# Mutating a minibinder against NPC intracellular cholesterol transporter 2-like

Our target is the NPC intracellular cholesterol transporter 2-like protein from Haliotis.

Target sequence: MEDLFAKKMESKLLTVAVLFGVLSIVHSQGPSWKPCDSSKYEGVVASVGTNATVTGGVVQLMKGTGVIFDVSFKTNIEVTSATAVVHGIIAGVAVPFPLDNPQACKDSGLTCPLKTGTGYKYKSVIPVKSYYPDVRLVVKWQLNDEKANIIWCVEMPAEIK

Starting minibinder: QPVDPDEILRENAKEQAGKLANFMKEQGMLTESQAEQLEDLIAKADPNDYDGLRRKYIEILAQ

The two are predicted to dock like this:
């Protein structure tokens, strides 16, 4: 009698654990992000990923490291070459954060020209210098084509620690 | 749960503005006048007036 109860309780516990596991996955463990508040874009971002720890949607940028980010997107125009630009928005002030490789068609997972309707995954490393301040910020990450059209622009909450 | 990036910008903006000013000063990115103006701006800033702080901050940096 007690063995049947224990078996039934173990089964319900496994069901609850699977349900919580599924809910955790659906809750999203990636960074919070949105398109920038600016003008017309010539592409659409499907997802943003990172190897950084993400706590409550906020990317944890550890000083003295290089943080990998990836952006999955499509373009509505043909792109011959592309340039990536990163700013940190700190208290509403945009501060440029230089990329080691702003040429997005080189060593980034992209092979230019980019075709319309094709899914691409752009990968970049954002260096987090040891002398950067401990601040909360918004990372603004933009990809431009050779004609200065904005393909996409994303904003992500982050913290430098 | 997604976090609105704009919410992050407004949260503790006075504190973050101070940290940025100290960083730029340490990196030699500010003139003496800009550093003094930012110090005064931040000391007097209303913690609830993000838009006012941001606007004046940008004006000083543009000098």
């Amino acid at each position: 009698m007690e063995d049947l109860f224990a078996k039934k309780m173990e089964s319900k516990l496994l069901t609850v654990a699977v349900l919580f596991g599924v809910l955790s996955i659906v809750h999203s463990q990636g960074p919070s992000w949105k398109p920038c508040d600016s003008s017309k874009y010539e592409g659409v971002v499907a997802s943003v990923g990172t190897n950084a720890t993400v706590t409550g949607g906020v990317v944890q940028l550890m000083k003295g490291t290089g943080v990998i980010f990836d952006v999955s997107f499509k373009t509505n125009i043909e792109v011959t070459s592309a340039t990536a630009v990163v700013h940190g928005i700190i208290a509403g002030v945009a501060v440029p954060f230089p990329l080691d490789n702003p040429q997005a068609c080189k060593d980034s997972g992209l092979t230019c020209p980019l075709k319309t309707g094709t899914g691409y995954k752009y990968k970049s490393v954002i260096p987090v210098k040891s002398y950067y301040p401990d601040v909360r910020l918004v990372v603004k990450w933009q990809l431009n084509d050779e004609k200065a059209n904005i393909i996409w622009c994303v904003e992500m909450p982050a913290e430098i620690k | 749960q997604p976090v609105d990036p704009d919410e992050i910008l407004r949260e503790n903006a006075k504190e973050q503005a101070g940290k940025l000013a100290n960083f730029m000063k340490e990196q030699g990115m500010l003139t003496e006048s800009q550093a003094e103006q930012l110090e005064d701006l931040i000391a007097k800033a209303d913690p609830n007036d993000y838009d006012g702080l941001r606007r004046k901050y940008i004006e000083i940096l543009a000098q």

Every structure and every effect I describe is computed, from comparisons of predicted interfaces, and none is measured.

## Design 1: p.Glu11Ser

We begin with p.Glu11Ser, in a loop of the binder, where the glutamate forms a salt bridge with target Arg136. The way I read the prediction, this mutation is a non-event for binding. Serine hydrogen-bonds to the same arginine, so the charge pairing seems dispensable. The starting sequence remains our working design.

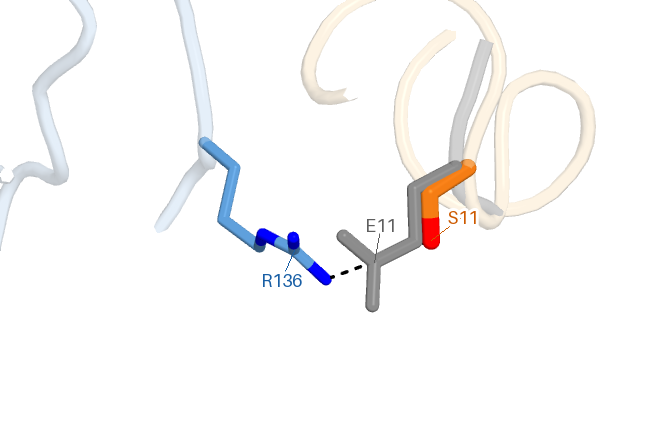
The p.Glu11Ser site beside target Arg136, with the old side chain in gray, the new one in orange and target residues in blue. Only one of the repeated predictions is pictured each time, with dashes for its possible hydrogen bonds; only those that persist from model to model count as bonds in the text.

## Design 2: p.Asp6Gln

Now take p.Asp6Gln, in the binder's first helix. The aspartate pairs with target Lys34, but also lies near the target's negatively charged Asp37 and Glu155. The predicted call is that it does essentially nothing to binding. Glutamine hydrogen-bonds to Glu155, and binder Pro5 picks up target Met156. Giving up an attraction along with a repulsion may simply cancel out. We keep the aspartate.

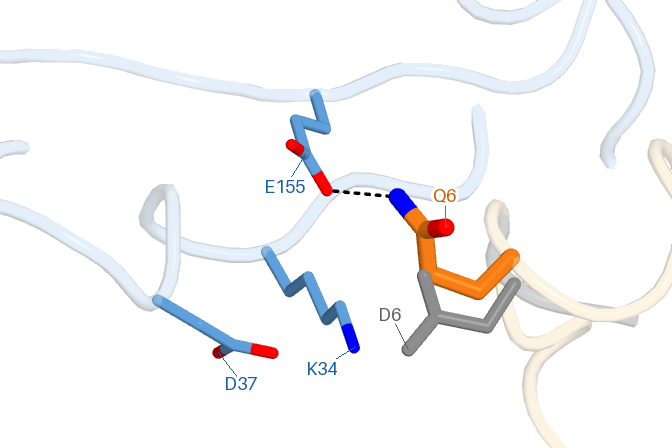
The p.Asp6Gln site with target Lys34, Asp37 and Glu155.

## Design 3: p.Ile8Lys

The binder is changed by p.Ile8Lys, in the same helix, where isoleucine rests against target Arg136, Leu137 and Pro157. What follows for predicted binding is severe impairment. The binder can no longer be placed on the target with confidence, so I have no new contacts to describe. Presumably a positive charge is unwelcome on a largely nonpolar patch next to an arginine. Isoleucine stays.

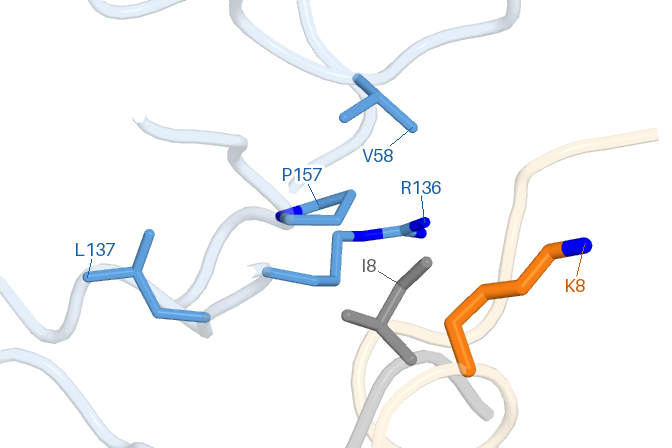
The p.Ile8Lys site with target Val58, Arg136, Leu137 and Pro157.

## Design 4: p.Leu9Gln

One residue along, p.Leu9Gln replaces a leucine that touches the target's strand residues Ile89 and Val138. The variant's predicted affinity, set against the working design, comes out ahead.

Glutamine still lies against Ile89, and it hydrogen-bonds to the target backbone at Ile89, Ala91 and Gly92. Binder Glu11 gains a backbone hydrogen bond to target Arg136. Meanwhile, binder Asp4 loses its salt bridge to target Lys34, and binder Pro5 leaves target Glu155 and Pro157. I infer that the amide more than pays for those losses by satisfying backbone groups that leucine cannot. This becomes the working design.

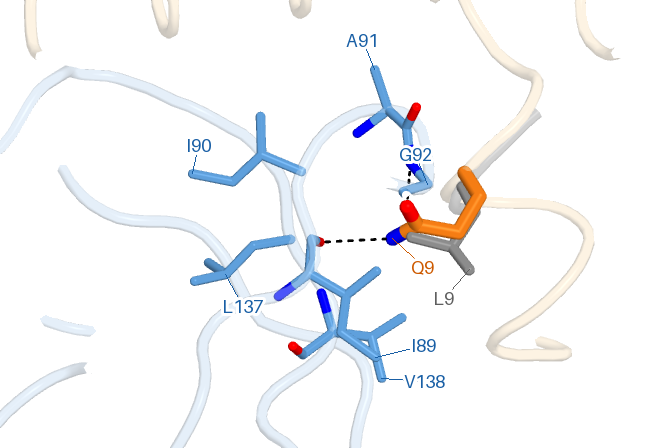
The p.Leu9Gln site with target Ile89, Ile90, Ala91, Gly92, Leu137 and Val138.

## Design 5: p.Arg54Glu

Over in the binder's fourth helix, p.Arg54Glu reverses the charge of a residue that leans on target Gly92 and hydrogen-bonds to its backbone. Applied to this binder, the mutation is predicted to be highly detrimental to binding.

Glutamate still touches Gly92, but the hydrogen bond is gone. Other contacts shift too: binder Leu20 loses target Val95, for instance, while binder Leu61 reaches target Val93. Arginine can donate a hydrogen bond to a backbone carbonyl and a carboxylate cannot, which may explain the loss. We keep Arg54.

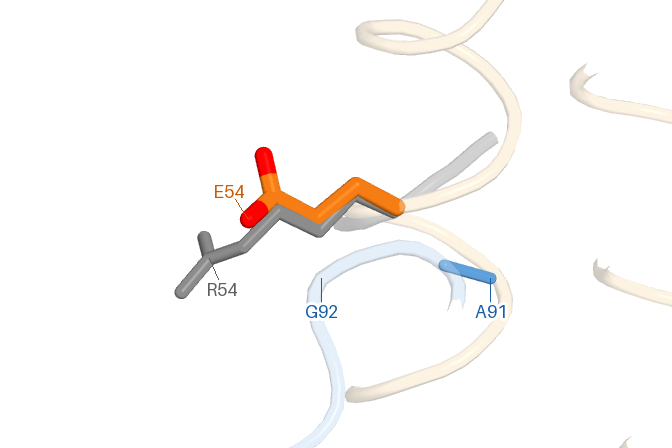
The p.Arg54Glu site with target Ala91 and Gly92.

## Design 6: p.Glu11Asp

With p.Glu11Asp we shorten the binder's loop glutamate, which now touches target Arg136 and makes a backbone hydrogen bond with it. My reading of the model is that this leaves binding unchanged. Aspartate keeps that bond and adds a salt bridge to the arginine. As with serine, charge pairing here seems to count for little, and the working design stands.

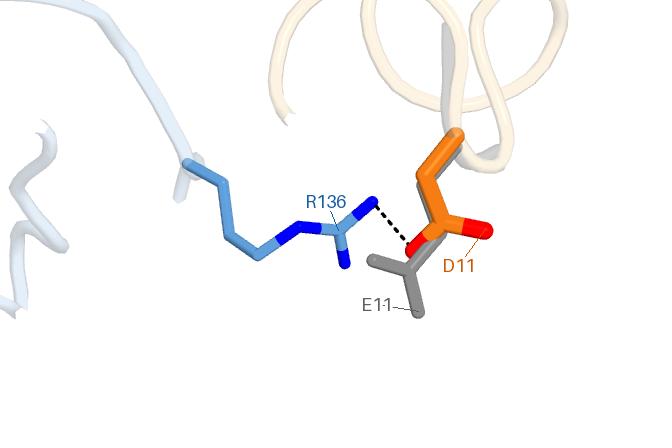
The p.Glu11Asp site with target Arg136.

## Design 7: p.Tyr50Ile

Next is p.Tyr50Ile, in the binder's fourth helix. The tyrosine covers target Ala91 and Gly92 and hydrogen-bonds to the Gly92 backbone. As I see the prediction, this is a large loss for binding.

Isoleucine makes no consistent contact with the target, and binder Arg54 loses its own hydrogen bond to Gly92. Binder Asp4 and Pro5 recover their earlier contacts, evidently without compensating. The long aromatic side chain probably both reaches this target loop and helps hold the arginine against it. Tyrosine stays.

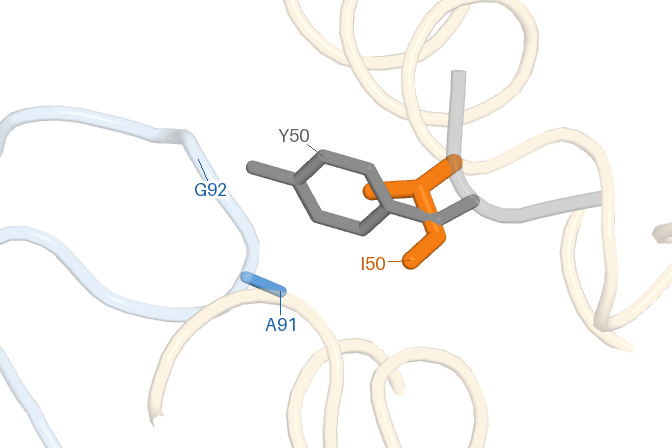
The p.Tyr50Ile site with target Ala91 and Gly92.

## Design 8: p.Arg54Tyr

Let us look at p.Arg54Tyr, which again replaces the binder arginine that touches and hydrogen-bonds to target Gly92. The predicted call is that it sharply reduces binding. No reliable bound arrangement emerges. With both glutamate and tyrosine faring badly, I suspect the site needs arginine's combination of reach, flexibility and hydrogen-bond donation, and that removing the negative charge would not be enough. Arg54 is retained.

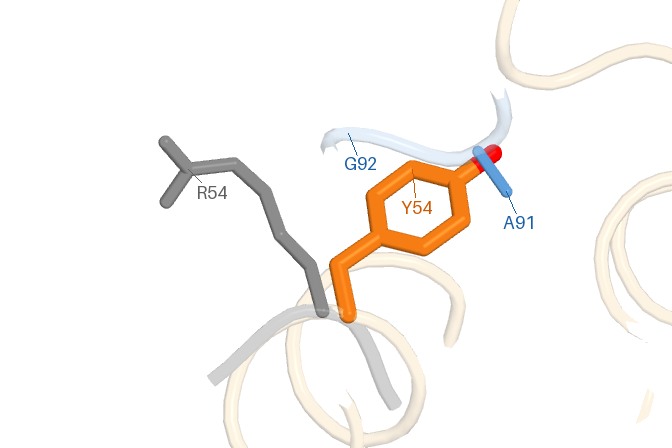
The p.Arg54Tyr site with target Ala91 and Gly92.

## Design 9: p.Ala17Gln

Here the change is p.Ala17Gln, in the binder's second helix, where alanine only grazes target Ala91. What follows for modelled binding is impairment.

Glutamine settles against Ala91 and hydrogen-bonds to its backbone, while binder Tyr50 loses touch with target Gly92. The contacts alone do not explain the drop. Perhaps a larger side chain crowds a loop that the binder's Gln9, Tyr50 and Arg54 already engage. We keep the alanine.

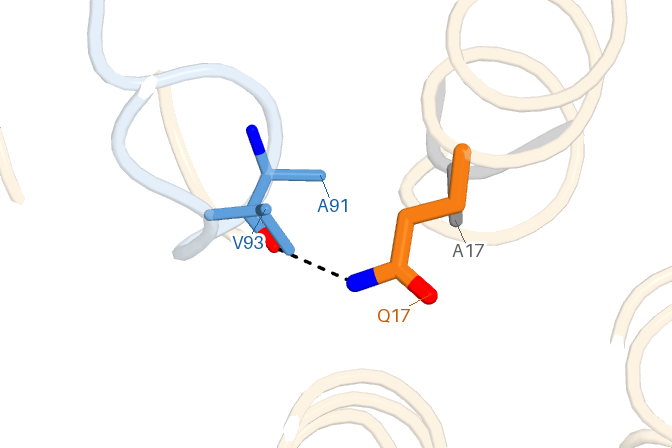
The p.Ala17Gln site with target Ala91 and Val93.

## Design 10: p.Lys19Tyr

In the same helix, p.Lys19Tyr replaces a lysine that lies along target Val135 and hydrogen-bonds to the backbone of target Asp134. Against the working design, the variant's computed affinity comes out far behind. Tyrosine preserves the Val135 contact but not the hydrogen bond. That suggests nonpolar contact is insufficient here, and that a flexible, positively charged donor matters. Lysine stays.

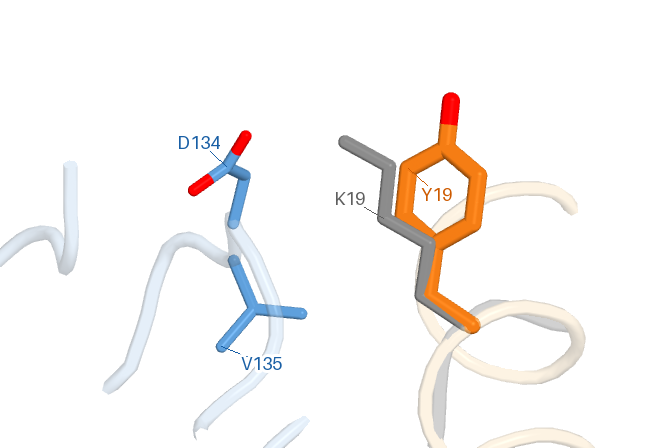
The p.Lys19Tyr site with target Asp134 and Val135.

## Design 11: p.Leu20Gln

Its neighbor is the site of p.Leu20Gln. This binder leucine nestles among target Ile90, Val93 and Val95. The mutation is predicted to be very damaging to binding, and the model cannot settle on a trustworthy complex.

Compare the same substitution at binder position 9. There the amide finds backbone partners, whereas here it would probably be buried among hydrocarbon side chains with its hydrogen bonds unsatisfied. We keep Leu20.

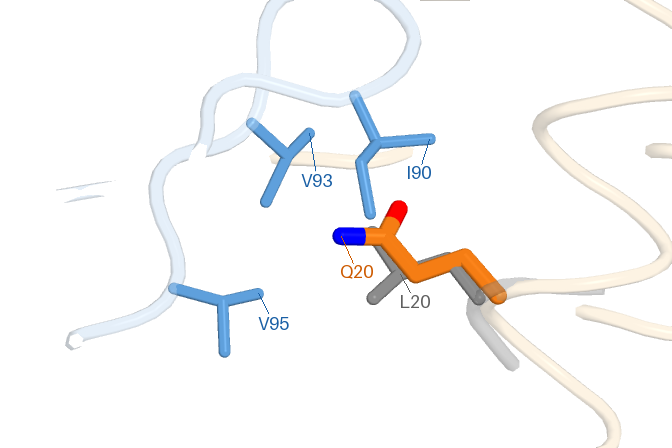
The p.Leu20Gln site with target Ile90, Val93 and Val95.

## Design 12: p.Pro5Tyr

Back in the binder's first helix, p.Pro5Tyr replaces a proline that, in the working design, touches only target Lys34. My expectation from the model is that this strengthens binding.

Tyrosine spreads across target Lys34, Val138, Glu155, Met156 and Pro157, and hydrogen-bonds to the Glu155 backbone. Binder Val3 trades target Val58 for contacts with Ser32 and Gly57, and binder Tyr50 slips off target Gly92. The likely reason for the gain is that a large ring with a polar tip fills a surface that proline leaves uncovered. This is our new working design, with Gln9 carried along.

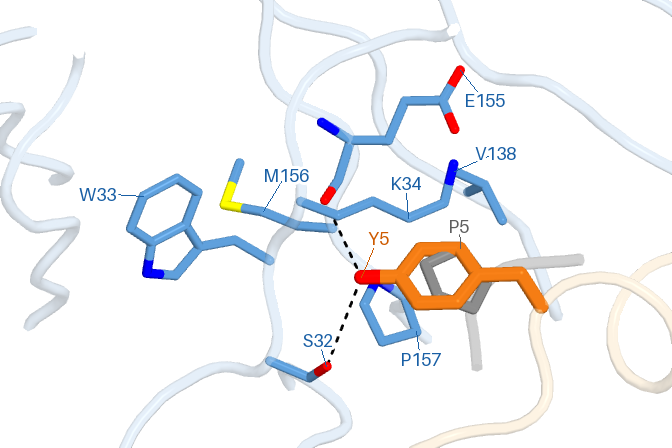
The p.Pro5Tyr site with target Ser32, Trp33, Lys34, Val138, Glu155, Met156 and Pro157.

## Design 13: p.Tyr57Phe

The mutation p.Tyr57Phe removes the hydroxyl from a tyrosine in the binder's fourth helix that sits against target Val93. The way I see it, the predicted effect on binding is negligible. Phenylalanine makes the same contact, and binder Tyr50 regains target Gly92. The ring appears to be the useful part at this position. We stay with tyrosine.

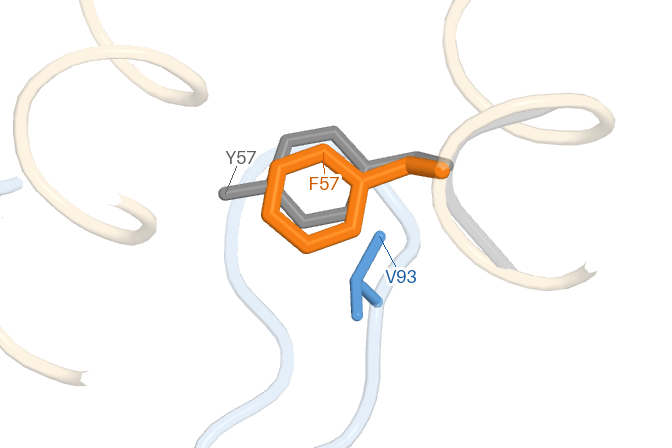
The p.Tyr57Phe site with target Val93.

## Design 14: p.Glu11Phe

Now consider p.Glu11Phe, at the binder loop position that makes a backbone hydrogen bond with target Arg136. The predicted call is no real change in binding.

Phenylalanine lies against the arginine without that bond. Elsewhere, binder Glu7 forms a salt bridge with Arg136, and binder Met29 meets target Pro96. Since small polar, acidic and aromatic residues all perform alike, position 11 looks permissive. The working design keeps its glutamate.

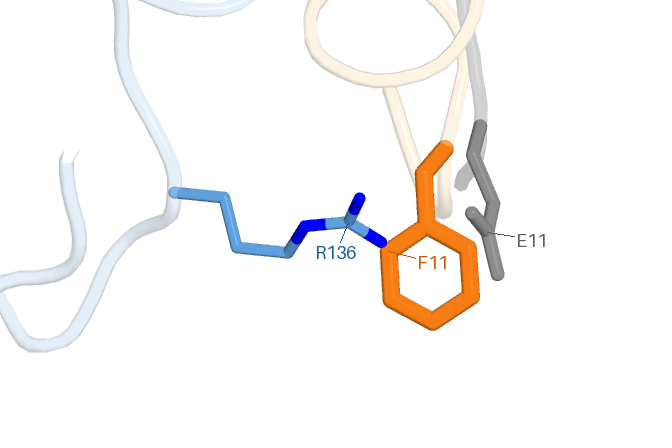
The p.Glu11Phe site with target Arg136.

## Design 15: p.Lys19Arg

The binder is changed by p.Lys19Arg, at the lysine that touches target Val135 and bonds to the target's Asp134 backbone. What follows for predicted binding is no net effect. Arginine reproduces both interactions. Set beside the tyrosine result, this supports the idea that the site wants a long, positively charged donor, and that either basic residue will serve. Lysine remains.

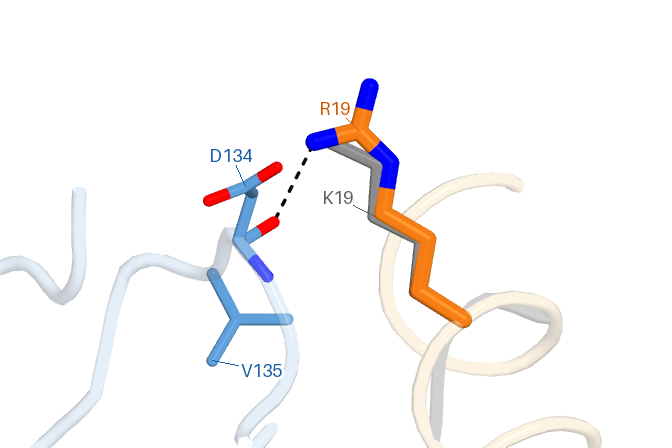
The p.Lys19Arg site with target Asp134 and Val135.

## Design 16: p.Met29Tyr

In a binder loop, p.Met29Tyr replaces a methionine that just brushes target Val95. The variant's predicted affinity comes out even with the working design. Tyrosine finds no lasting contact with the target, so this position probably lies too far toward the edge for an added ring to help. Methionine stays.

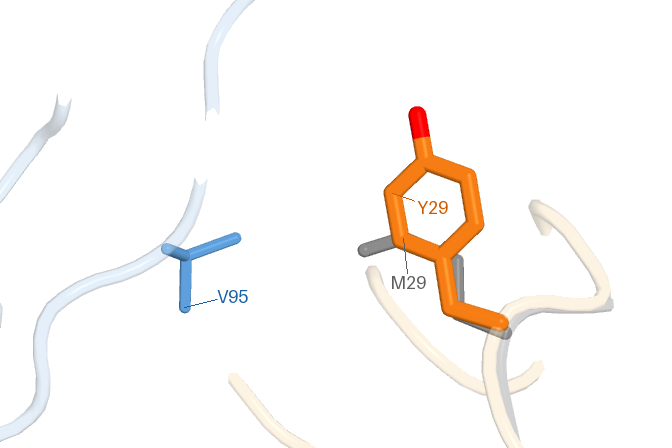
The p.Met29Tyr site with target Val95.

## What this target wants from a binder

The best design overall is design 12, which carries p.Leu9Gln and p.Pro5Tyr. Its predicted binding is far better than that of the starting minibinder, and its interface is modelled with confidence.

Final sequence: QPVDYDEIQRENAKEQAGKLANFMKEQGMLTESQAEQLEDLIAKADPNDYDGLRRKYIEILAQ

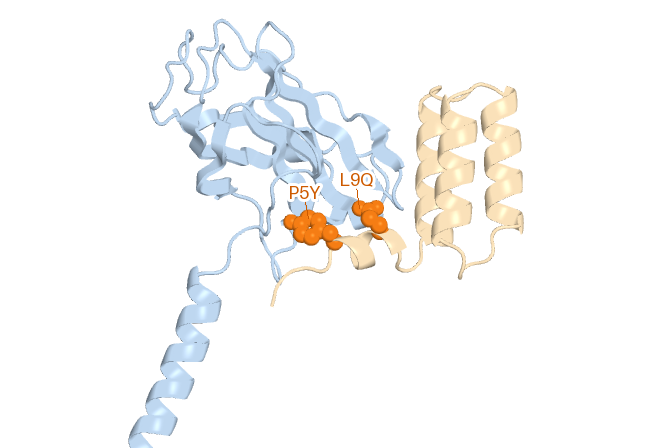
The whole final complex, with the target in pale blue, the binder in pale orange and the side chains that differ from the start as orange spheres.

The predictions favor nonpolar side chains where the target offers nonpolar surface: binder Ile8 against target Leu137 and Pro157, and binder Leu20 among target Ile90, Val93 and Val95. They favor a large ring at binder position 5, where tyrosine spans the target from Lys34 to Pro157, and at position 50, beside target Ala91. At position 57, tyrosine and phenylalanine serve equally against target Val93. The binder's Val3, Gln16, Phe23 and Gln27 also touch the target, but their importance is untested.

They also favor side chains that hydrogen-bond to the target's backbone. In the binder, that means glutamine at position 9 for target Ile89, Ala91 and Gly92, lysine or arginine at 19 for target Asp134, and arginine at 54 for target Gly92. Salt bridges from binder positions 6 and 11 seem optional, and position 29 appears peripheral.

What the predictions advise against is a charge at binder position 8, a polar group at 20, a shorter aliphatic residue at 50, and losing the basic donors at 19 and 54. Position 17 is best left small, since glutamine there adds a hydrogen bond and still lowers predicted binding.